Scientist: The binder, an antibody Fv, covers one end of its target, the inner membrane protein YjjP: the first two residues in a loop, the helical face that follows, and a small helical patch further along. Both chains are numbered sequentially, not by an antibody scheme.

Target sequence: MMMEQAYQRGVTRACVQTALLLLQHGAESTVVVQMAQRLGIALGVESVECALTANAVVITTLSNQHCITTVRKIPIKASICKW

Starting design, VH then VL: VH: EVQLVESGGGLVQPGGSLRLSCAASEFTGGGIVKSWVRQAPGKGLEWVSVIIFDEEIDYADSVKGRFTISRDSSKNTLYLQMNSLRAEDTAVYYCARHKYFLALAYWGQGTLVTVSS VL: DIQMTQPPSPLFASVGDRVTITCRASQSISNSLAWYQQKPGKAPKLLIYKASNLLSGVPSRFSGSGSETEFTLTISSLQPDDFATYYCQQLNETSPTFGQGTKVEIK

What does that surface offer?

Colleague: Mostly greasy side chains, with charge among them. The target's Met1, Met2, Met3, Ala6, Tyr7, Val11 and Leu43 are largely hydrophobic, Arg9 and Arg13 are basic, and Glu4 is acidic. At the start, H:Ile32 and H:Phe53 pack on the helical face, H:Glu55 and H:Glu56 pair with the arginines, and the light chain's third loop runs along the methionines. The structures and all the binding outcomes discussed here are computed, not measured in a laboratory.

Scientist: The first design puts asparagine in place of H:Phe53 and aspartate in place of H:Glu56, both in the second heavy loop. How does it fare?

Colleague: It scores level with the starting design, which stays the working design. Phe53 packs on the target's Gly10, Arg13 and Ala14; Asn53 keeps only Gly10. Asp56 holds the salt bridge to Arg9 and the packing on Met1, but leaves Ala6. H:Phe101 gains Glu4 and Tyr7, which may offset the smaller, more polar Asn53.

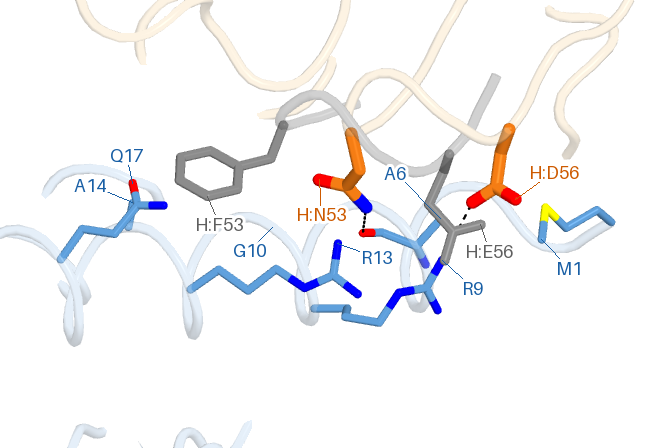
Asparagine in place of H:Phe53 and aspartate in place of H:Glu56, old side chains gray and new ones orange, with the target's Met1, Ala6, Arg9, Gly10, Arg13, Ala14 and Gln17 in blue. In every panel, a dashed line is a polar contact in that particular model; the description keeps to bonds found in a majority of the models.

Scientist: Next, in the third light loop: leucine in place of L:Asn92 and phenylalanine in place of L:Thr94.

Colleague: No real change in score, so neither substitution is kept. Both residues hold their backbone hydrogen bonds, to the target's Met3 and Met1, and both gain contacts: Leu92 reaches Glu4 and Phe94 reaches Ala6. H:Glu56 loses Met1, though. The extra contacts bring no predicted benefit, and the contact list doesn't say why.

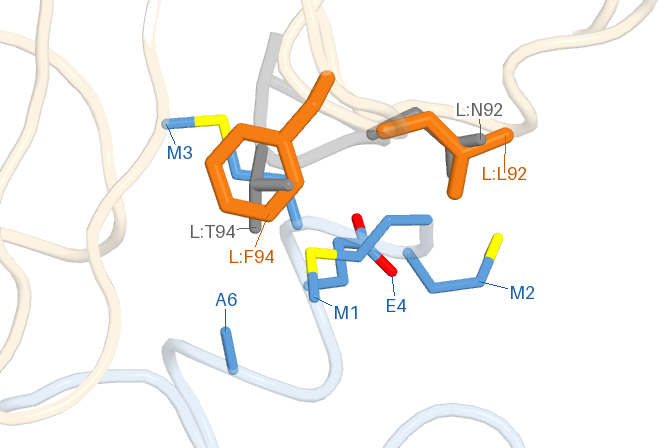
Leucine in place of L:Asn92 and phenylalanine in place of L:Thr94, with the old binder laid onto the new pose and the target's Met1, Met2, Met3, Glu4 and Ala6 shown.

Scientist: Back to the second heavy loop: arginine in place of H:Ile52 and tyrosine in place of H:Phe53.

Colleague: This design scores far below the working design, which stands. Ile52 packs on the target's Ala6, and Phe53 on Gly10, Arg13 and Ala14. With both changed, the model finds no placement it trusts, so there are no new contacts to read. A likely contributor is Arg52, which brings positive charge to a greasy spot near the target's own arginines, but the pair isn't separated.

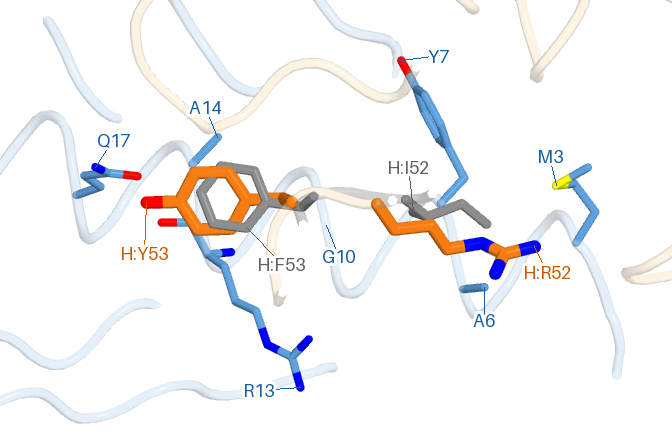
Arginine in place of H:Ile52 and tyrosine in place of H:Phe53, with the variant laid onto the earlier design's pose and the target's Met3, Ala6, Tyr7, Gly10, Arg13, Ala14 and Gln17 shown.

Scientist: What about three at once: tyrosine in place of H:Ile32 in the first loop, with tryptophan in place of H:Phe101 and glycine in place of H:Leu102 in the third?

Colleague: It is a poorer predicted binder, and the working design is unchanged. Ile32 packs on the target's Tyr7, Gly10, Val11 and Leu43; Tyr32 keeps only Leu43. Trp101 trades a backbone hydrogen bond to Tyr7 for packing on Glu4. Leu102 packs on Met3 and Tyr7, while Gly102, with no side chain, just grazes Met3. The whole binder also shifts, so the blame can't be divided.

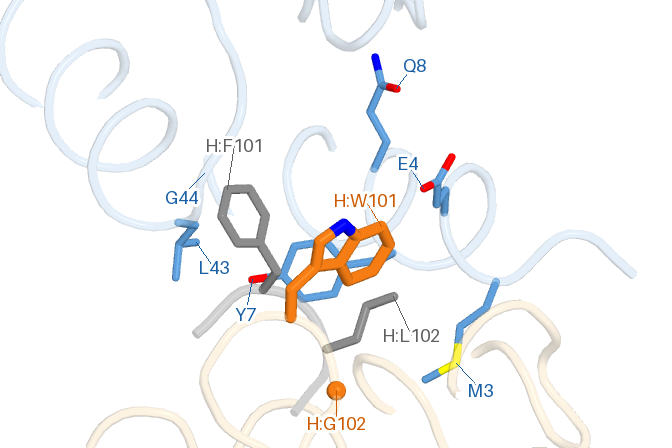
Tryptophan in place of H:Phe101 and glycine in place of H:Leu102, beside the target's Met3, Glu4, Tyr7, Gln8, Leu43 and Gly44.

Scientist: Then lysine in place of H:Leu102, together with proline in place of L:Asn92?

Colleague: The score falls far below the working design, so both are dropped. Leu102 packs on the target's Met3 and Tyr7; Asn92 packs on Met2 and shares a backbone hydrogen bond with Met3. No trustworthy pose emerges for the variant. Proline lacks the backbone N-H that other residues have and lysine puts charge among greasy side chains, so either could be at fault.

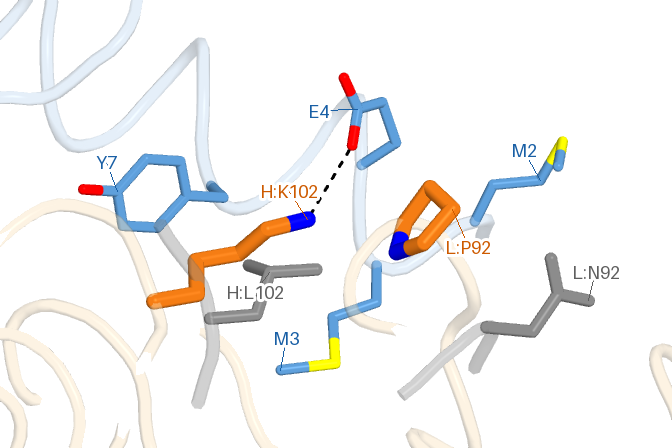
Lysine in place of H:Leu102 and proline in place of L:Asn92, with the target's Met2, Met3, Glu4 and Tyr7.

Scientist: Now leucine in place of H:Phe101 and tyrosine in place of L:Asn92.

Colleague: It ties with the working design, which is retained. Leu101 gives up the backbone hydrogen bond to the target's Tyr7 but packs on that residue instead. Tyr92 does what Asn92 does, packing on Met2 and bonding through its backbone to Met3. H:Ile32 loses Gly10 and Val11, while H:Phe53 swaps Arg13 for Tyr7 and Val11. The gains and losses seem to balance.

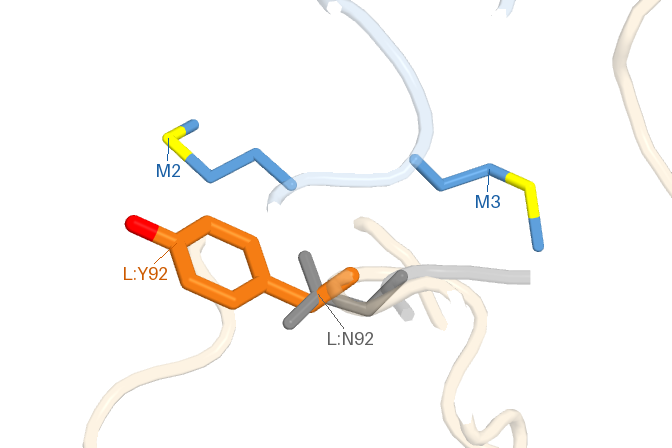
Tyrosine in place of L:Asn92, near the target's Met2 and Met3.

Scientist: And isoleucine in place of H:Phe101, alone?

Colleague: Again about equal, and again not carried forward. Ile101 also exchanges the backbone hydrogen bond for packing on the target's Tyr7, and H:Ile32 and H:Phe53 rearrange as they do with leucine. H:Ile52 picks up Tyr7 as well. Position 101 seems to accept a mid-sized greasy side chain in place of the aromatic one.

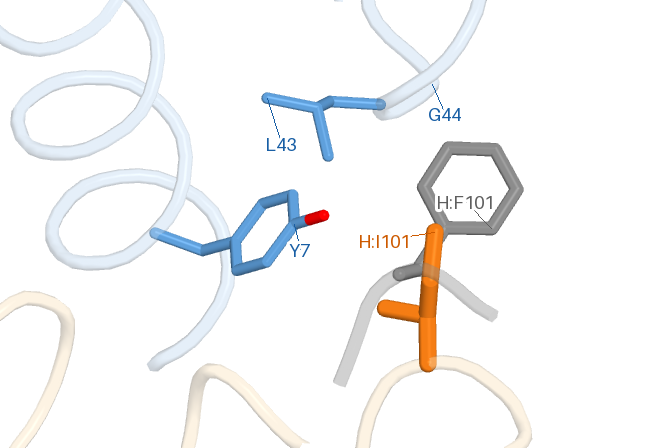
Isoleucine in place of H:Phe101, with the target's Tyr7, Leu43 and Gly44.

Scientist: The next design has serine in place of H:Phe53, tyrosine in place of L:Asn92 and serine in place of L:Glu93.

Colleague: It scores below the working design, which holds. Phe53's packing on the target's Gly10, Arg13 and Ala14 shrinks to a faint touch on Arg13 from Ser53. Tyr92 keeps its backbone bond to Met3 but not Met2, and residue 93 is marginal before and after. H:Glu56 loses Met1 and L:Pro96 loses Met3. Serine's small side chain probably gives up useful greasy contact, though three changes are mixed here.

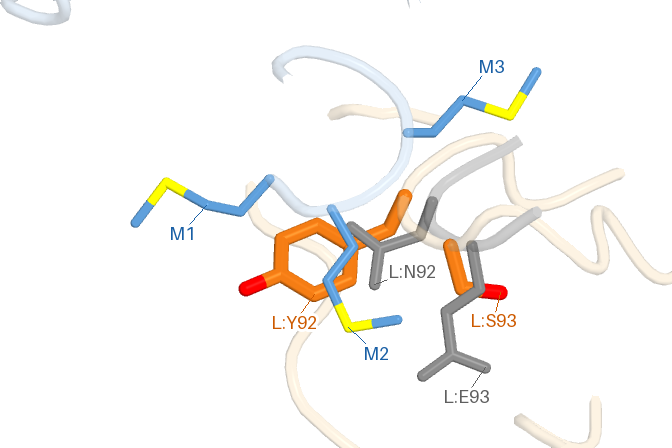
Tyrosine in place of L:Asn92 and serine in place of L:Glu93, near the target's Met1, Met2 and Met3.

Scientist: What does aspartate in place of H:Glu56 do by itself?

Colleague: This one is a better predicted binder and becomes the working design. Glu56 packs on the target's Met1 and Ala6 and pairs with Arg9. Asp56 keeps all of that and adds a salt bridge to Arg13. Around it, H:Asp54 also pairs with Arg13, the backbone of H:Ile52 hydrogen-bonds to Arg13, and the side chain of L:Thr94 bonds to Met1's backbone. The shorter acid seems to let the loop engage both arginines.

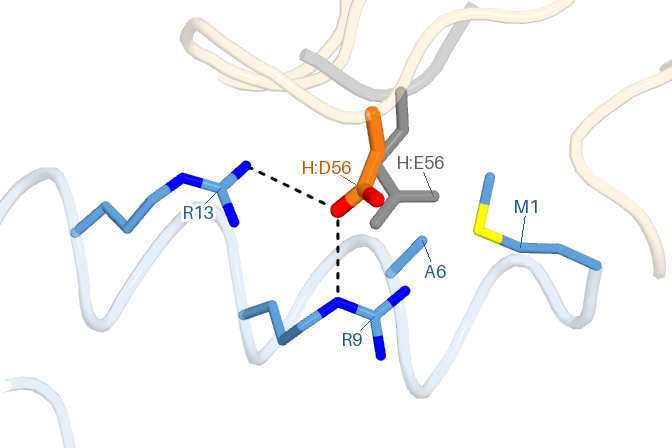
Aspartate in place of H:Glu56, with the target's Met1, Ala6, Arg9 and Arg13.

Scientist: With Asp56 in place, consider tyrosine in place of L:Thr94.

Colleague: It drops below the working design and is set aside. Thr94 makes two hydrogen bonds to the target's Met1, one through its backbone and one through its side chain, and packs on Met1 and Met3. Tyr94 keeps only Met3. Across the interface, Arg13 loses its links to H:Ile52 and H:Asp54. New contacts from H:Ile32 and H:Phe101 don't make up for it; the bulkier side chain probably disturbs the fit at Met1.

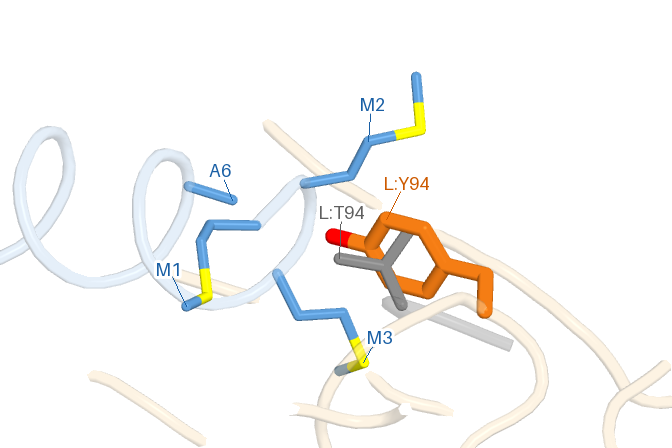
Tyrosine in place of L:Thr94, with the target's Met1, Met2, Met3 and Ala6.

Scientist: Then histidine in place of H:Ile52 and phenylalanine in place of H:Tyr100?

Colleague: It is a far poorer predicted binder, so the working design keeps both original residues. Ile52 packs on the target's Ala6 and its backbone bonds to Arg13; Tyr100 has no lasting contact. The variant gives no dependable pose. Polar histidine in a greasy spot is the likelier problem, but the two aren't tested apart.

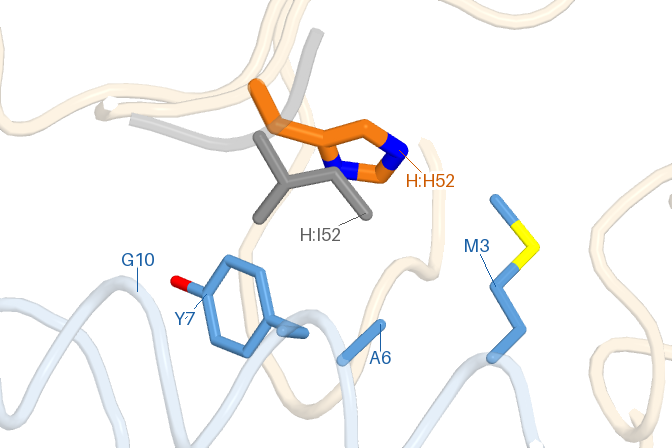
Histidine in place of H:Ile52, with the target's Met3, Ala6, Tyr7 and Gly10.

Scientist: Histidine in place of L:Asn92?

Colleague: Nothing moves in the ranking, and Asn92 remains. The backbone hydrogen bond to the target's Met3 survives, and His92 adds packing on Met2. That bond doesn't depend on the side chain's chemistry, which may be why the swap is neutral.

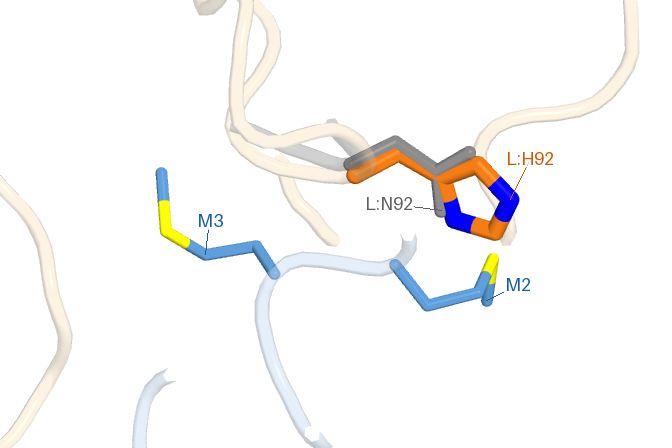
Histidine in place of L:Asn92, with the target's Met2 and Met3.

Scientist: Back in the first heavy loop, how does leucine in place of H:Ile32 do?

Colleague: It scores below the working design and isn't adopted. Ile32 packs on the target's Tyr7, Gly10, Val11 and Leu43, and Leu32 holds none of them steadily. H:Phe53 moves to Tyr7 and Val11, losing Arg13 and Gln17. The two side chains have the same atoms arranged differently, so shape probably matters here, not just greasiness.

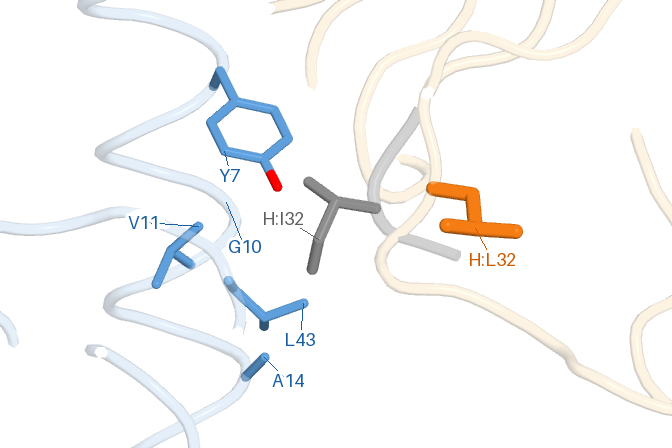
Leucine in place of H:Ile32, with the target's Tyr7, Gly10, Val11, Ala14 and Leu43.

Scientist: On the light chain, try tyrosine in place of L:Ser32 and tyrosine in place of L:Leu91.

Colleague: The pair scores above the working design and is carried forward. Ser32 has no steady contact, while Tyr32 hydrogen-bonds to the target's Glu4. Residue 91 only brushes Met3 either way. H:Phe101 gains Tyr7, and H:Asp56 gives up Ala6. Tyr32's new polar contact is the most visible gain, though Tyr91 may contribute.

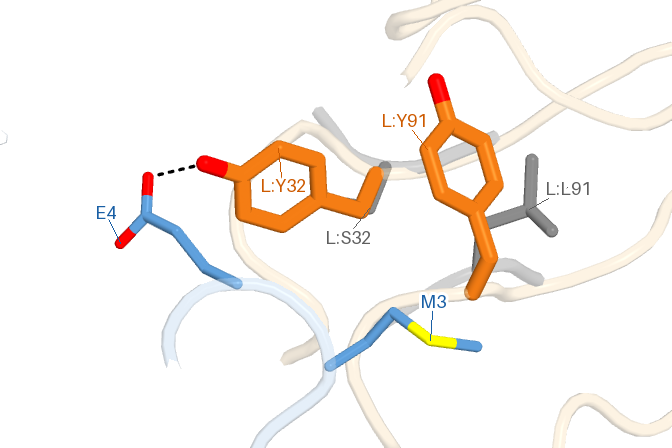
Tyrosine in place of L:Ser32 and tyrosine in place of L:Leu91, with the target's Met3 and Glu4.

Scientist: Three heavy-chain substitutions follow: glutamine in place of H:Lys34, phenylalanine in place of H:His98 and alanine in place of H:Tyr100.

Colleague: Together they make a better predicted binder, and all three join the working design. The contacts hardly explain it. Residue 34 touches nothing steadily before or after, Phe98 only skims the target's Met3 where His98 has no lasting contact, and Ala100 packs on Leu43 just as Tyr100 does. Which substitution helps remains open.

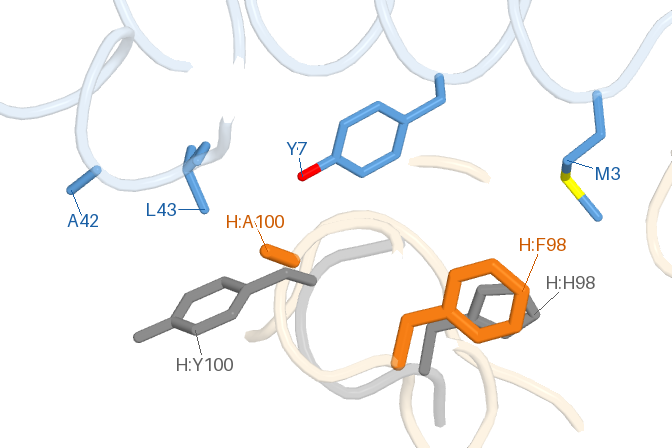
Alanine in place of H:Tyr100 and phenylalanine in place of H:His98, with the target's Met3, Tyr7, Ala42 and Leu43.

Scientist: And glutamate in place of H:Asp54?

Colleague: It matches the working design without passing it, so Asp54 stays. Asp54 forms a salt bridge with the target's Arg13; Glu54 hydrogen-bonds to Gln17 instead. One polar contact seems to stand in for the other.

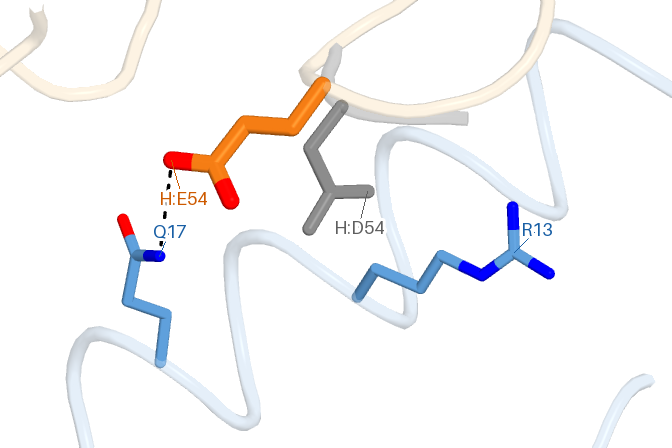
Glutamate in place of H:Asp54, with the target's Arg13 and Gln17.

Scientist: Which design ends up best?

Colleague: The one with H:Gln34, H:Asp56, H:Phe98, H:Ala100, L:Tyr32 and L:Tyr91. It scores far above the starting design, with a confidently predicted interface.

Best design, VH then VL: VH: EVQLVESGGGLVQPGGSLRLSCAASEFTGGGIVQSWVRQAPGKGLEWVSVIIFDEDIDYADSVKGRFTISRDSSKNTLYLQMNSLRAEDTAVYYCARFKAFLALAYWGQGTLVTVSS VL: DIQMTQPPSPLFASVGDRVTITCRASQSISNYLAWYQQKPGKAPKLLIYKASNLLSGVPSRFSGSGSETEFTLTISSLQPDDFATYYCQQYNETSPTFGQGTKVEIK

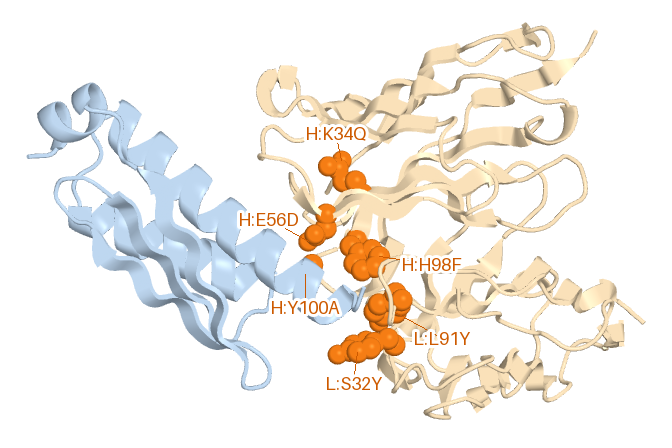
The whole final complex, target pale blue and binder pale orange, with the side chains that differ from the start as orange spheres.

Scientist: So what does this target want from a binder?

Colleague: The predictions favor a greasy core flanked by acids. H:Ile32 should stay isoleucine: leucine alone scores lower, and so does a set containing tyrosine. H:Ile52 sits by the target's Ala6, and both designs that put a polar or charged residue there fall far, though each carries a second change. H:Phe53 gives broad packing; serine and tyrosine appear only in losing combinations, and asparagine only draws level beside the helpful Asp56. At H:Leu102, glycine and lysine also appear only in losing sets, so a greasy residue is the safer choice.

Scientist: And the polar contacts?

Colleague: Keep acids facing Arg9 and Arg13. Aspartate is preferred at H:56, either acid serves at H:54, and H:Glu55 pairs with Arg13 but is never varied. On the light chain, L:Thr94 suits Met1; tyrosine there costs predicted affinity, while phenylalanine is neutral alongside Leu92. Tyrosine at L:32 offers Glu4 a hydrogen bond.

Scientist: Where is there freedom?

Colleague: At L:92, where histidine alone is neutral, and leucine and tyrosine each appear in a design that holds level; proline is a risk, seen only in a failing pair. H:101 accepts leucine or isoleucine. Above all, the predictions favor keeping charge out of the greasy core and holding on to the contacts at Met1 and Arg13.